Mutational analysis of a minibinder against a stress-response A/B barrel protein

The target was a bacterial stress-response A/B barrel domain-containing protein.

Target sequence: MKIRNLLLAVIIIISCQSLTAQKMDKKLDPSFTHVVYFWLNNPDKVEDRTAFEQSLRKFLSVSKYAKTKFIGVPAGTPRGVVDGSFTYSLILSFSSKEEQDLYQKEDAHLKFIEESEHLWKKVVVYDSVGIKKT

Starting minibinder sequence: EKPELVYDKLLGRYINLADAEPVDENLDEIDKYYGYYYDDDNDDDDDELKRRIYLDEDKGVVRFYFKYNGKWYLYREIPMENLV

The two are predicted to dock like this:
């Protein structure tokens, strides 16, 4: 086995650990939020849920720009204003609009699209900037 | 008669080759296209398809390609505005 391949594997492991710790501990960056709701074609199909979650987690584990990496499902709250029809929610934050633009172009992000786009029928995206503190 | 199906090990499904467009360009050059896998010494018995992703900012699209039997195919194009 080549030493380069071993070093590459170690770097990947360390990077995954660092990203995992970052996800668990980081607050929402108030500069820019990117909130995505996915409706899967077959939301009750376990294989599709597993494939979607694995592909999304793999991408987010290596993203250079995304902070706050929340992946959720409908909470089931019963109020009439709650739209619980989505399958998954994704909440990300970024230091700036420019970093969100870079996120969109990341090879791993495009790979997530290639792997997973066929799994969903609808996506809705809300991009927001934080309001100024007074 | 029957459609030629190409197994995509990465996606775990078959791609109908009739749904892809052969391209004349040689997409082996990595600095021109995003590549997920590129391997010049890959043999034809390998189940893994070589791929390229090209982000065309001028036209506002992302193109997805695979290599099959020595030829590159465009099999998906999405607007950049649809990226999530």
């Amino acid at each position: 086995m080549k030493i380069r391949n071993l070093l590459l594997a170690v770097i990947i492991i360390i990077s995954c650990q660092s990203l995992t710790a970052q996800k668990m501990d980081k607050k929402l960056d108030p500069s820019f939020t990117h909130v995505v709701y996915f409706w899967l074609n077959n939301p009750d199909k376990v294989e599709d849920r597993t494939a979607f979650e694995q592909s999304l987690r793999k991408f987010l584990s290596v993203s250079k720009y995304a902070k706050t990496k929340f992946i959720g499902v409908p909470a089931g709250t019963p109020r009439g204003v709650v739209d619980g029809s989505f399958t998954y929610s994704l909440i990300l934050s970024f230091s700036s609009k420019e970093e969100q633009d870079l996120y969109q172009k990341e090879d791993a992000h495009l790979k997530f699209i290639e792997e997973s786009e066929h799994l969903w029928k609808k996506v809705v995206v809300y991009d927001s900037v934080g309001i100024k503190k007074t | 008669e029957k459609p030629e199906l190409v197994y995509d090990k990465l996606l775990g499904r078959y791609i109908n080759l009739a749904d892809a467009e052969p391209v004349d360009e040689n997409l082996d050059e990595i600095d021109k296209y995003y590549g997920y896998y590129y391997d010049d010494d890959n043999d034809d018995d390998d189940d893994e398809l070589k791929r390229r992703i090209y982000l065309d900012e001028d036209k506002g699209v992302v193109r997805f390609y695979f290599k099959y039997n020595g030829k590159w195919y465009l099999y998906r194009e999405i607007p950049m505005e649809n990226l999530v």

All structures and binding outcomes described here were computed, and none was measured.

In trial 1, the L11A variant was compared with the starting design, the first template, and its predicted binding was judged equivalent. The binder's loop residue L11 had rested against target E115, whereas alanine touched target H118. A large hydrophobic side chain therefore seemed unnecessary here. The template was unchanged.

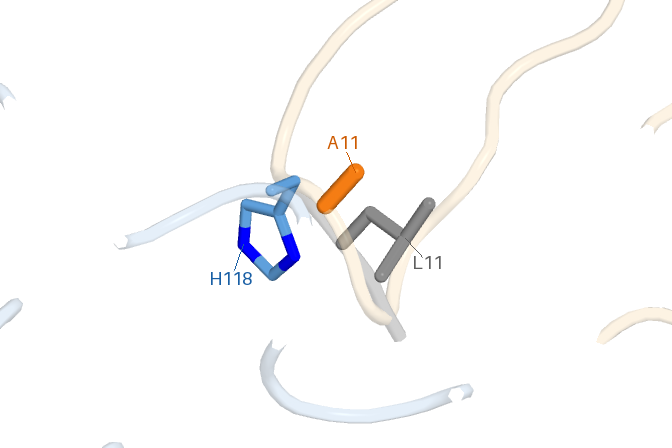
L11A near target H118, with the old binder laid onto the new pose, the old side chain in gray, the new one in orange and the target in blue. Here and below, any dashes link polar atoms that lie close in one sampled model; a bond that most other predictions lack is treated as absent in the text.

In trial 2, the predicted effect of L55E with I78L was strongly negative, and the pair was discarded. On the binder's strands, L55 had lain against target K105, and I78 had grazed target I113 and E117. The variant could not be placed reliably on the target. Glutamate may have been a poor substitute for leucine's nonpolar contact with the lysine, but the mutations were not separated.

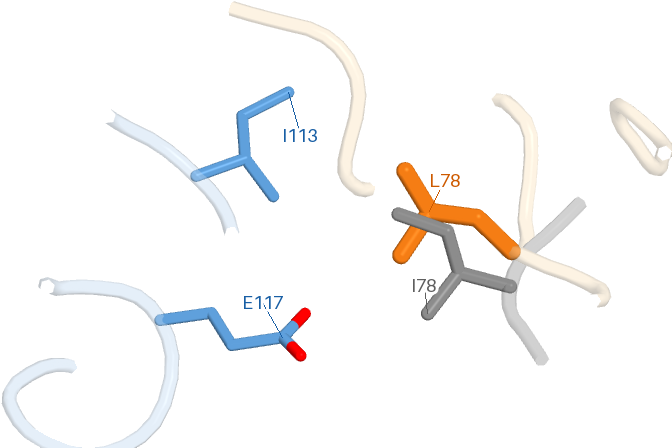
I78L with target I113 and E117.

In trial 3, E57R with L83I made predicted binding much weaker and was rejected. Binder loop residue E57 had formed a salt bridge with target K105, and binder L83 had contacted target Q104 and L110. No dependable complex was obtained. Placing arginine opposite lysine could have turned attraction into repulsion, although the altered branching at position 83 may also have mattered.

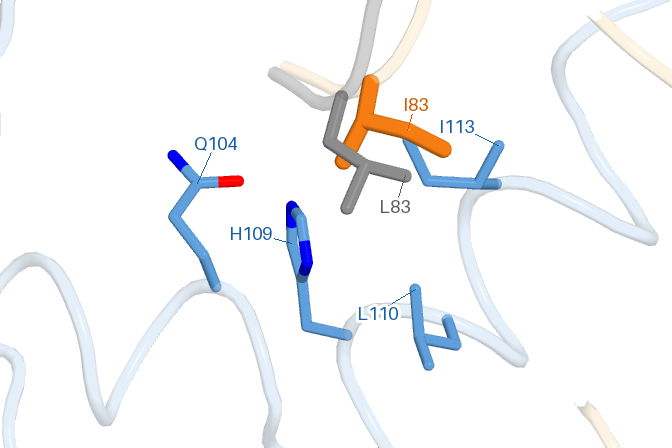
L83I with target Q104, H109, L110 and I113.

In trial 4, the variant carrying L10D and F64R was predicted to bind far worse than the template and was dropped. Binder loop residue L10 had brushed target K111, E114 and E115, while F64, on a strand, had leaned on target E114. The variant's position was uncertain. Aspartate near two glutamates and the replacement of an aromatic ring by a charge were both plausible causes.

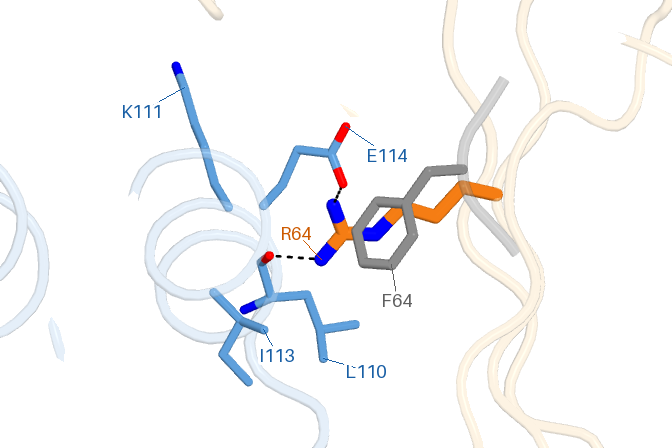
F64R with target L110, K111, I113 and E114.

In trial 5, the computed effect of Y34I with Y36P was positive, and this variant became the template. In a binder loop, Y34 had lightly touched target D107 and Y36 had contacted target K111. Neither replacement held a consistent target contact, so new contacts did not explain the gain. Proline restricts the backbone and might have settled the loop, but its contribution was not isolated.

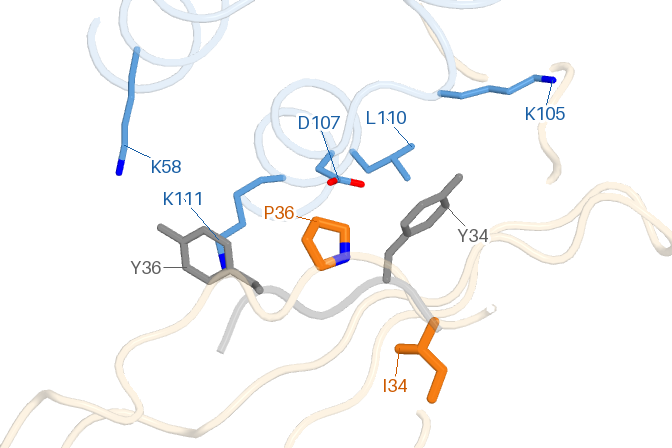
Y34I and Y36P with target K58, K105, D107, L110 and K111.

In trial 6, L11R made predicted binding stronger and was carried forward. Leucine had made only packing contacts with target E115 and H118. Arginine stayed against H118 and added hydrogen bonds to it, including one involving the backbone. Its long, hydrogen-donating side chain appeared to suit this polar, glutamate-rich stretch of helix. Elsewhere, binder F64 gained contact with target I113, while binder Y38 lost contact with target K111 and binder R76 lost a hydrogen bond to the target E114 backbone.

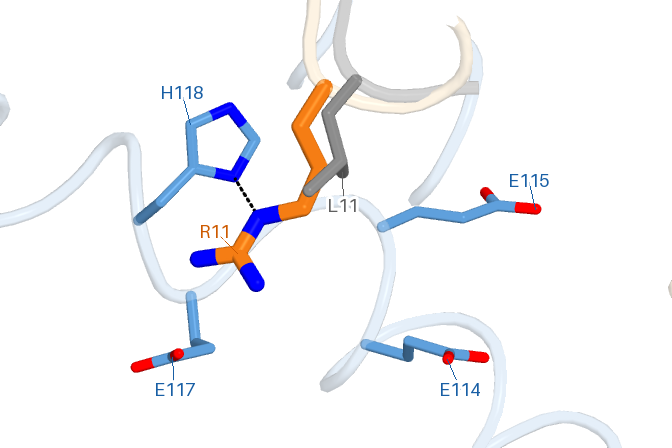
L11R with target E114, E115, E117 and H118.

In trial 7, the variant carrying L83R and V84A was scored against the template, and its predicted binding was judged far worse. At the binder's C-terminus, arginine kept leucine's contact with target Q104, hydrogen-bonded to its backbone and reached target I113, but gave up target L110. Alanine retained valine's contact with target F38 and formed a backbone hydrogen bond with target H34, but lost target W120 and V123. Binder M80 also left target K105. The polar bonds apparently could not replace the lost hydrophobic packing, and neither mutation was kept.

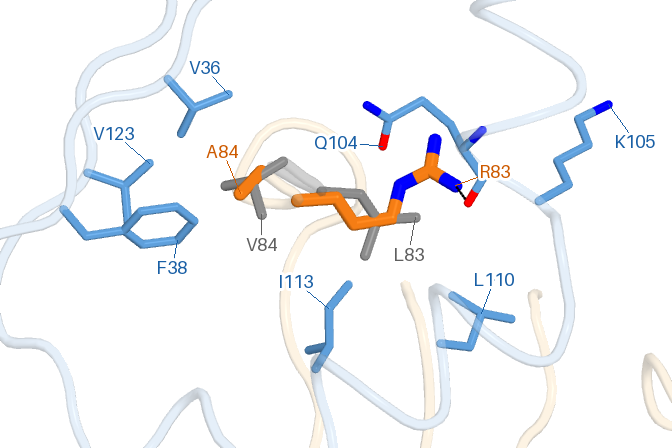
V84A and L83R with target V36, F38, Q104, K105, L110, I113 and V123.

In trial 8, the modelled effect of L10Y with R11H was negative, so the template stood. Binder L10 had contacted target E114 and E115, whereas tyrosine engaged only E115, adding a hydrogen bond. Histidine at binder position 11 touched target E114, E115 and H118 and bonded to the backbones of both glutamates, but lacked arginine's hydrogen bonds to H118. That loss may have outweighed the new bonds, although the tyrosine could also have been responsible.

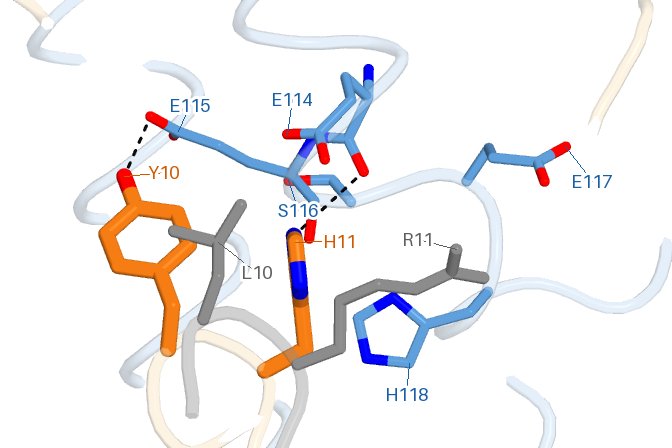
R11H and L10Y with target E114, E115, S116, E117 and H118.

In trial 9, R11N with F64I made predicted binding weaker and was not retained. The shorter asparagine exchanged all of arginine's contacts with target H118 for a hydrogen bond to target E114, although binder R13 picked up a bond to H118. Isoleucine at binder position 64 kept target E114 but lost target I113. In addition, binder D8 came near the like-charged E114, and binder Y75 lost its hydrogen bond to that residue. The decline could not be assigned to either mutation.

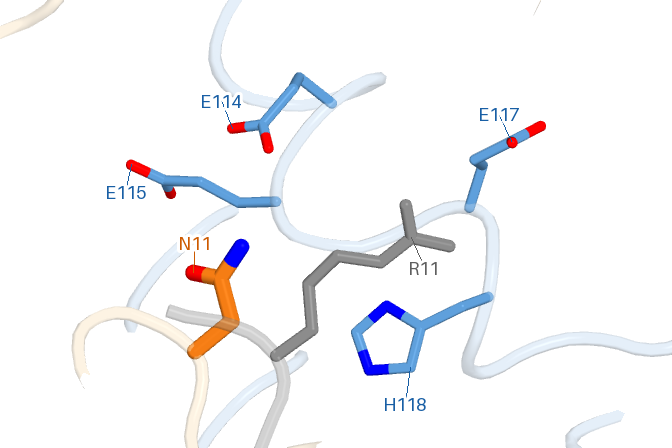
R11N with target E114, E115, E117 and H118.

In trial 10, the Y54K variant was predicted to bind worse than the template and was set aside. Neither residue at this binder strand position had a persistent target contact, and the only gain, binder Y38 against target K111, did not account for the result. Tyrosine favors β-strands and may have supported the sheet that presented the neighboring binder residues I53 and L55.

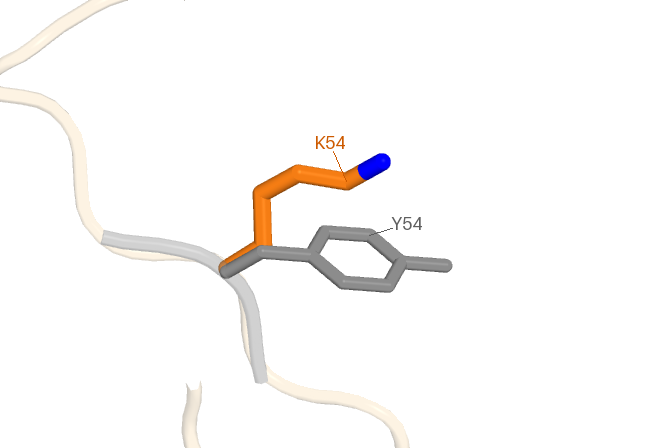
Y54K, with no target residue near enough to be drawn.

In trial 11, the predicted effect of A20Y with I78L was positive, and both entered the template. Binder loop position 20 had no regular target contact before or after. L78, like isoleucine, only skimmed target I113, and it also brushed target E117. Binder L83 and V84 both gained contact with I113, and binder R11 bonded to the target E114 backbone, while binder Y75 lost its bond to E114. Better seating of the C-terminus may have produced the gain. Tolerance of I78L here also suggested that L55E had been the liability in trial 2, although the templates differed.

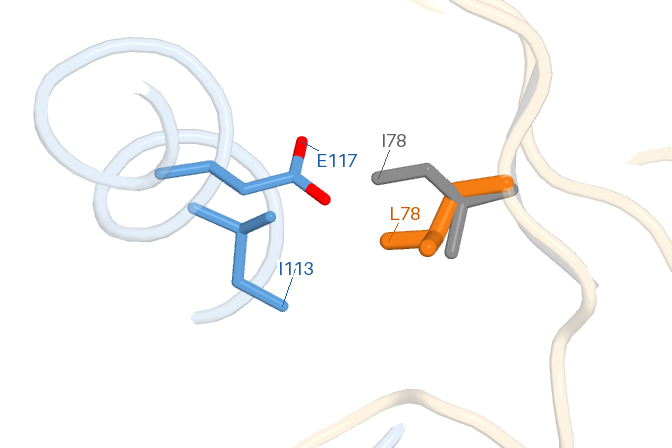
I78L with target I113 and E117.

In trial 12, L10T made predicted binding weaker, and leucine was retained. Binder L10 had spanned target E114 and E115, but threonine reached only E115. Leucine's size and shape probably let it cover the nonpolar stems of both glutamates. The tyrosine in trial 8 had likewise missed E114.

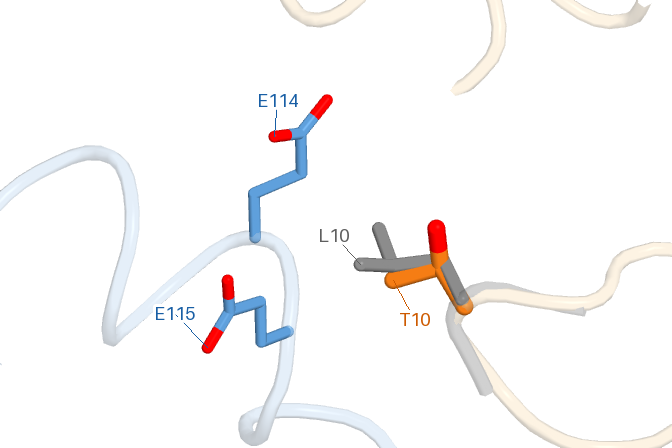
L10T with target E114 and E115.

In trial 13, the R63K variant was compared with the template, and its computed binding was judged about equal. Neither side chain at this binder strand position engaged the target consistently, and the positive charge was conserved, which probably explained the lack of effect. The template kept R63.

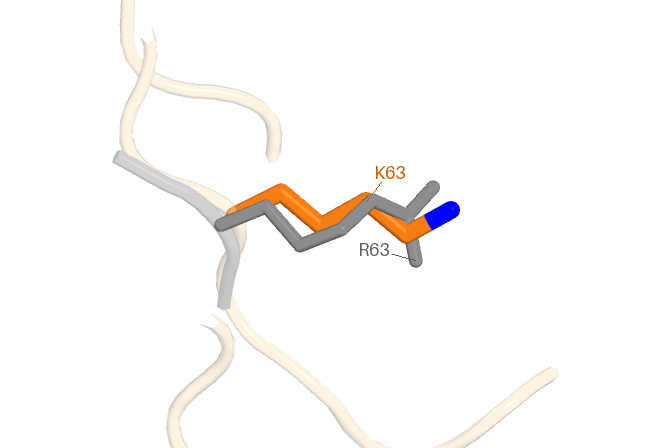
R63K, with no target residue within drawing range.

In trial 14, the modelled effect of M80F was neutral, and it was not adopted. Phenylalanine in this binder loop rested against target K105, as methionine had. Binder L78 settled against target I113, but binder L83 lost target L110 and I113, and binder V84 lost target F38. The ring thus seemed to rearrange the nearby packing without net benefit.

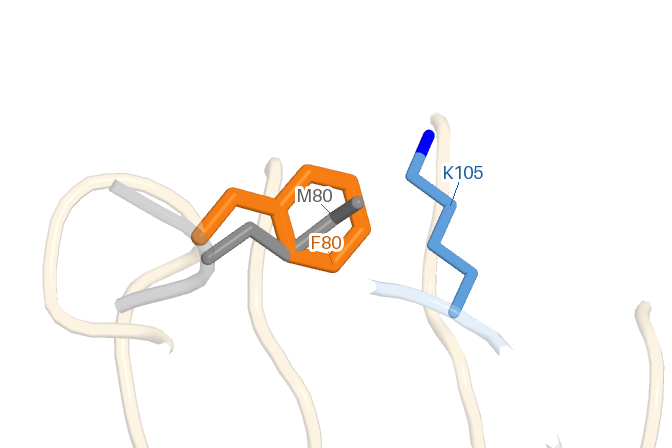
M80F with target K105.

In trial 15, I30P with D46E made predicted binding stronger, and the pair was carried forward. Both positions lay in binder loops and had no lasting target contact before or after, so the contacts offered no explanation. An indirect effect on loop conformation was possible, but neither mutation was tested alone.

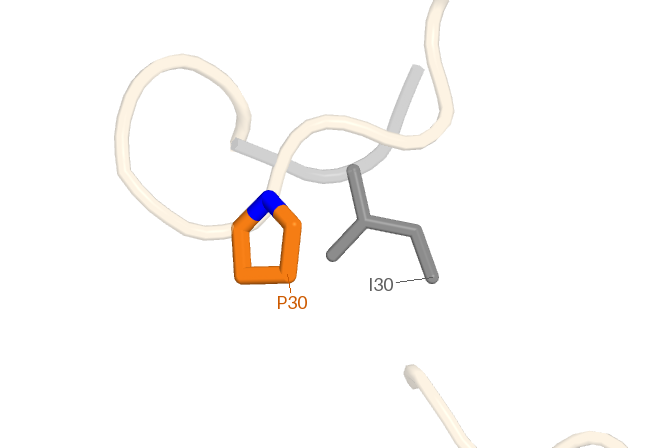
I30P, with no target residue close enough to appear.

In trial 16, the variant carrying L55I and N82E was predicted to bind worse than the template and was discarded. Isoleucine at binder strand position 55 contacted target L110 in place of target K105, while binder loop position 82 made no sustained contact with either side chain. Leucine's shape may have been needed to reach the lysine, consistent with trial 2, although the added charge at position 82 could have contributed.

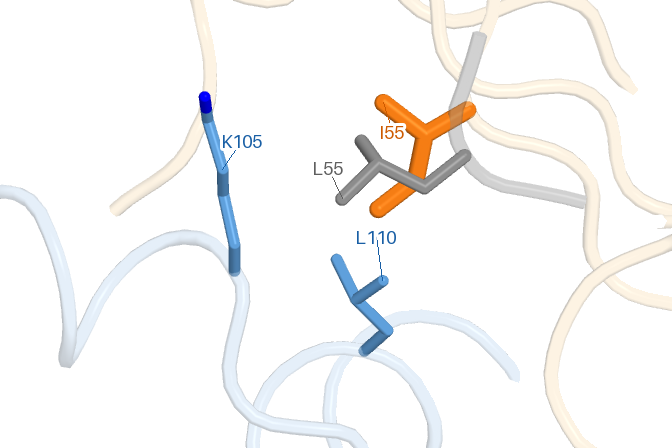
L55I with target K105 and L110.

In trial 17, the computed effect of F64L was neutral, and the template was unchanged. Leucine on this binder strand kept phenylalanine's contact with target E114 but lost target I113. Binder L55 and E57 gained packing with target L110 and K105, respectively, while binder R11 lost its backbone bond to target H118, and binder M80 and L83 lost target K105 and Q104, respectively. An aromatic ring therefore seemed dispensable. The result also pointed toward R11N as the liability in trial 9, although isoleucine and leucine need not behave alike.

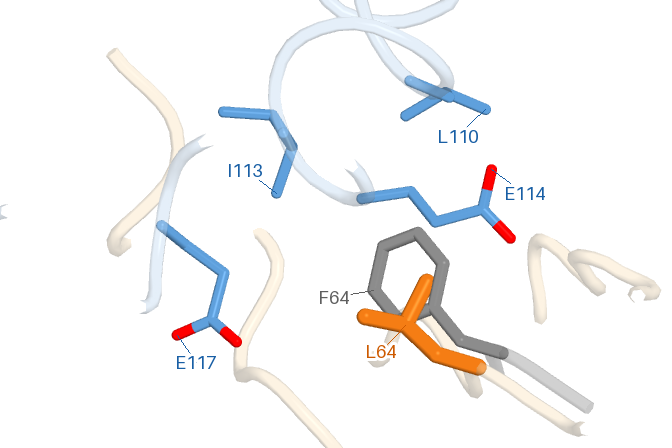
F64L with target L110, I113, E114 and E117.

The best design was the one from trial 15, which carried L11R, A20Y, I30P, Y34I, Y36P, D46E and I78L. It was predicted to bind far better than the starting design, with a confidently modelled interface.

Final minibinder sequence: EKPELVYDKLRGRYINLADYEPVDENLDEPDKYIGPYYDDDNDDDEDELKRRIYLDEDKGVVRFYFKYNGKWYLYRELPMENLV

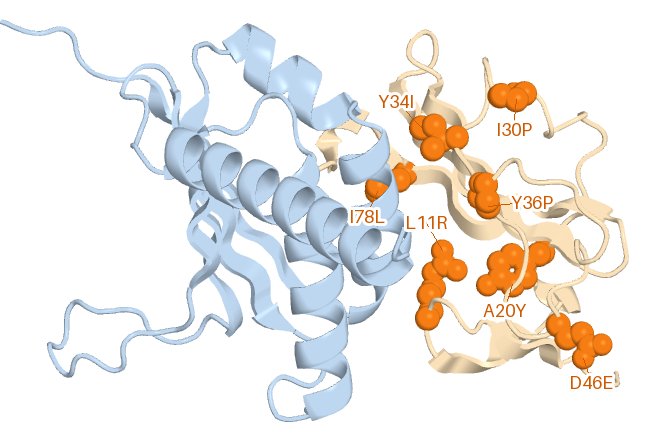
The final complex, with the target in pale blue, the binder in pale orange and the side chains that differ from the start as orange spheres.

Overall, the predictions favored a binder that covered the target's helical surface from Q104 to H118 with nonpolar side chains and met its charges with opposite ones. At the binder's C-terminus, L83 lay against target Q104, L110 and I113, and V84 against target F38, I113, W120 and V123. Binder I53 and V62 covered target L110, and binder F64 covered target I113 and E114, with leucine an acceptable substitute at position 64. Target K105 was met by binder L55 and by M80, where phenylalanine was also tolerated. Salt bridges joined binder E57, R51 and R76 to target K105, E114 and E117, respectively. In the binder's N-terminal loop, the favored residues were leucine at position 10, spanning target E114 and E115, and arginine at position 11, hydrogen-bonding to target H118 and the E114 backbone.

The predictions disfavored threonine at binder position 10 and lysine at position 54. Judging from paired mutations, and so less certainly, they also argued against charges at the nonpolar binder positions 10, 55, 64 and 83, a positive residue at 57, a smaller side chain at 84, and histidine or asparagine in place of R11. Additional hydrogen bonds did not rescue variants that gave up existing contacts, and several favored mutations lay outside the direct interface, where their benefit remained unexplained.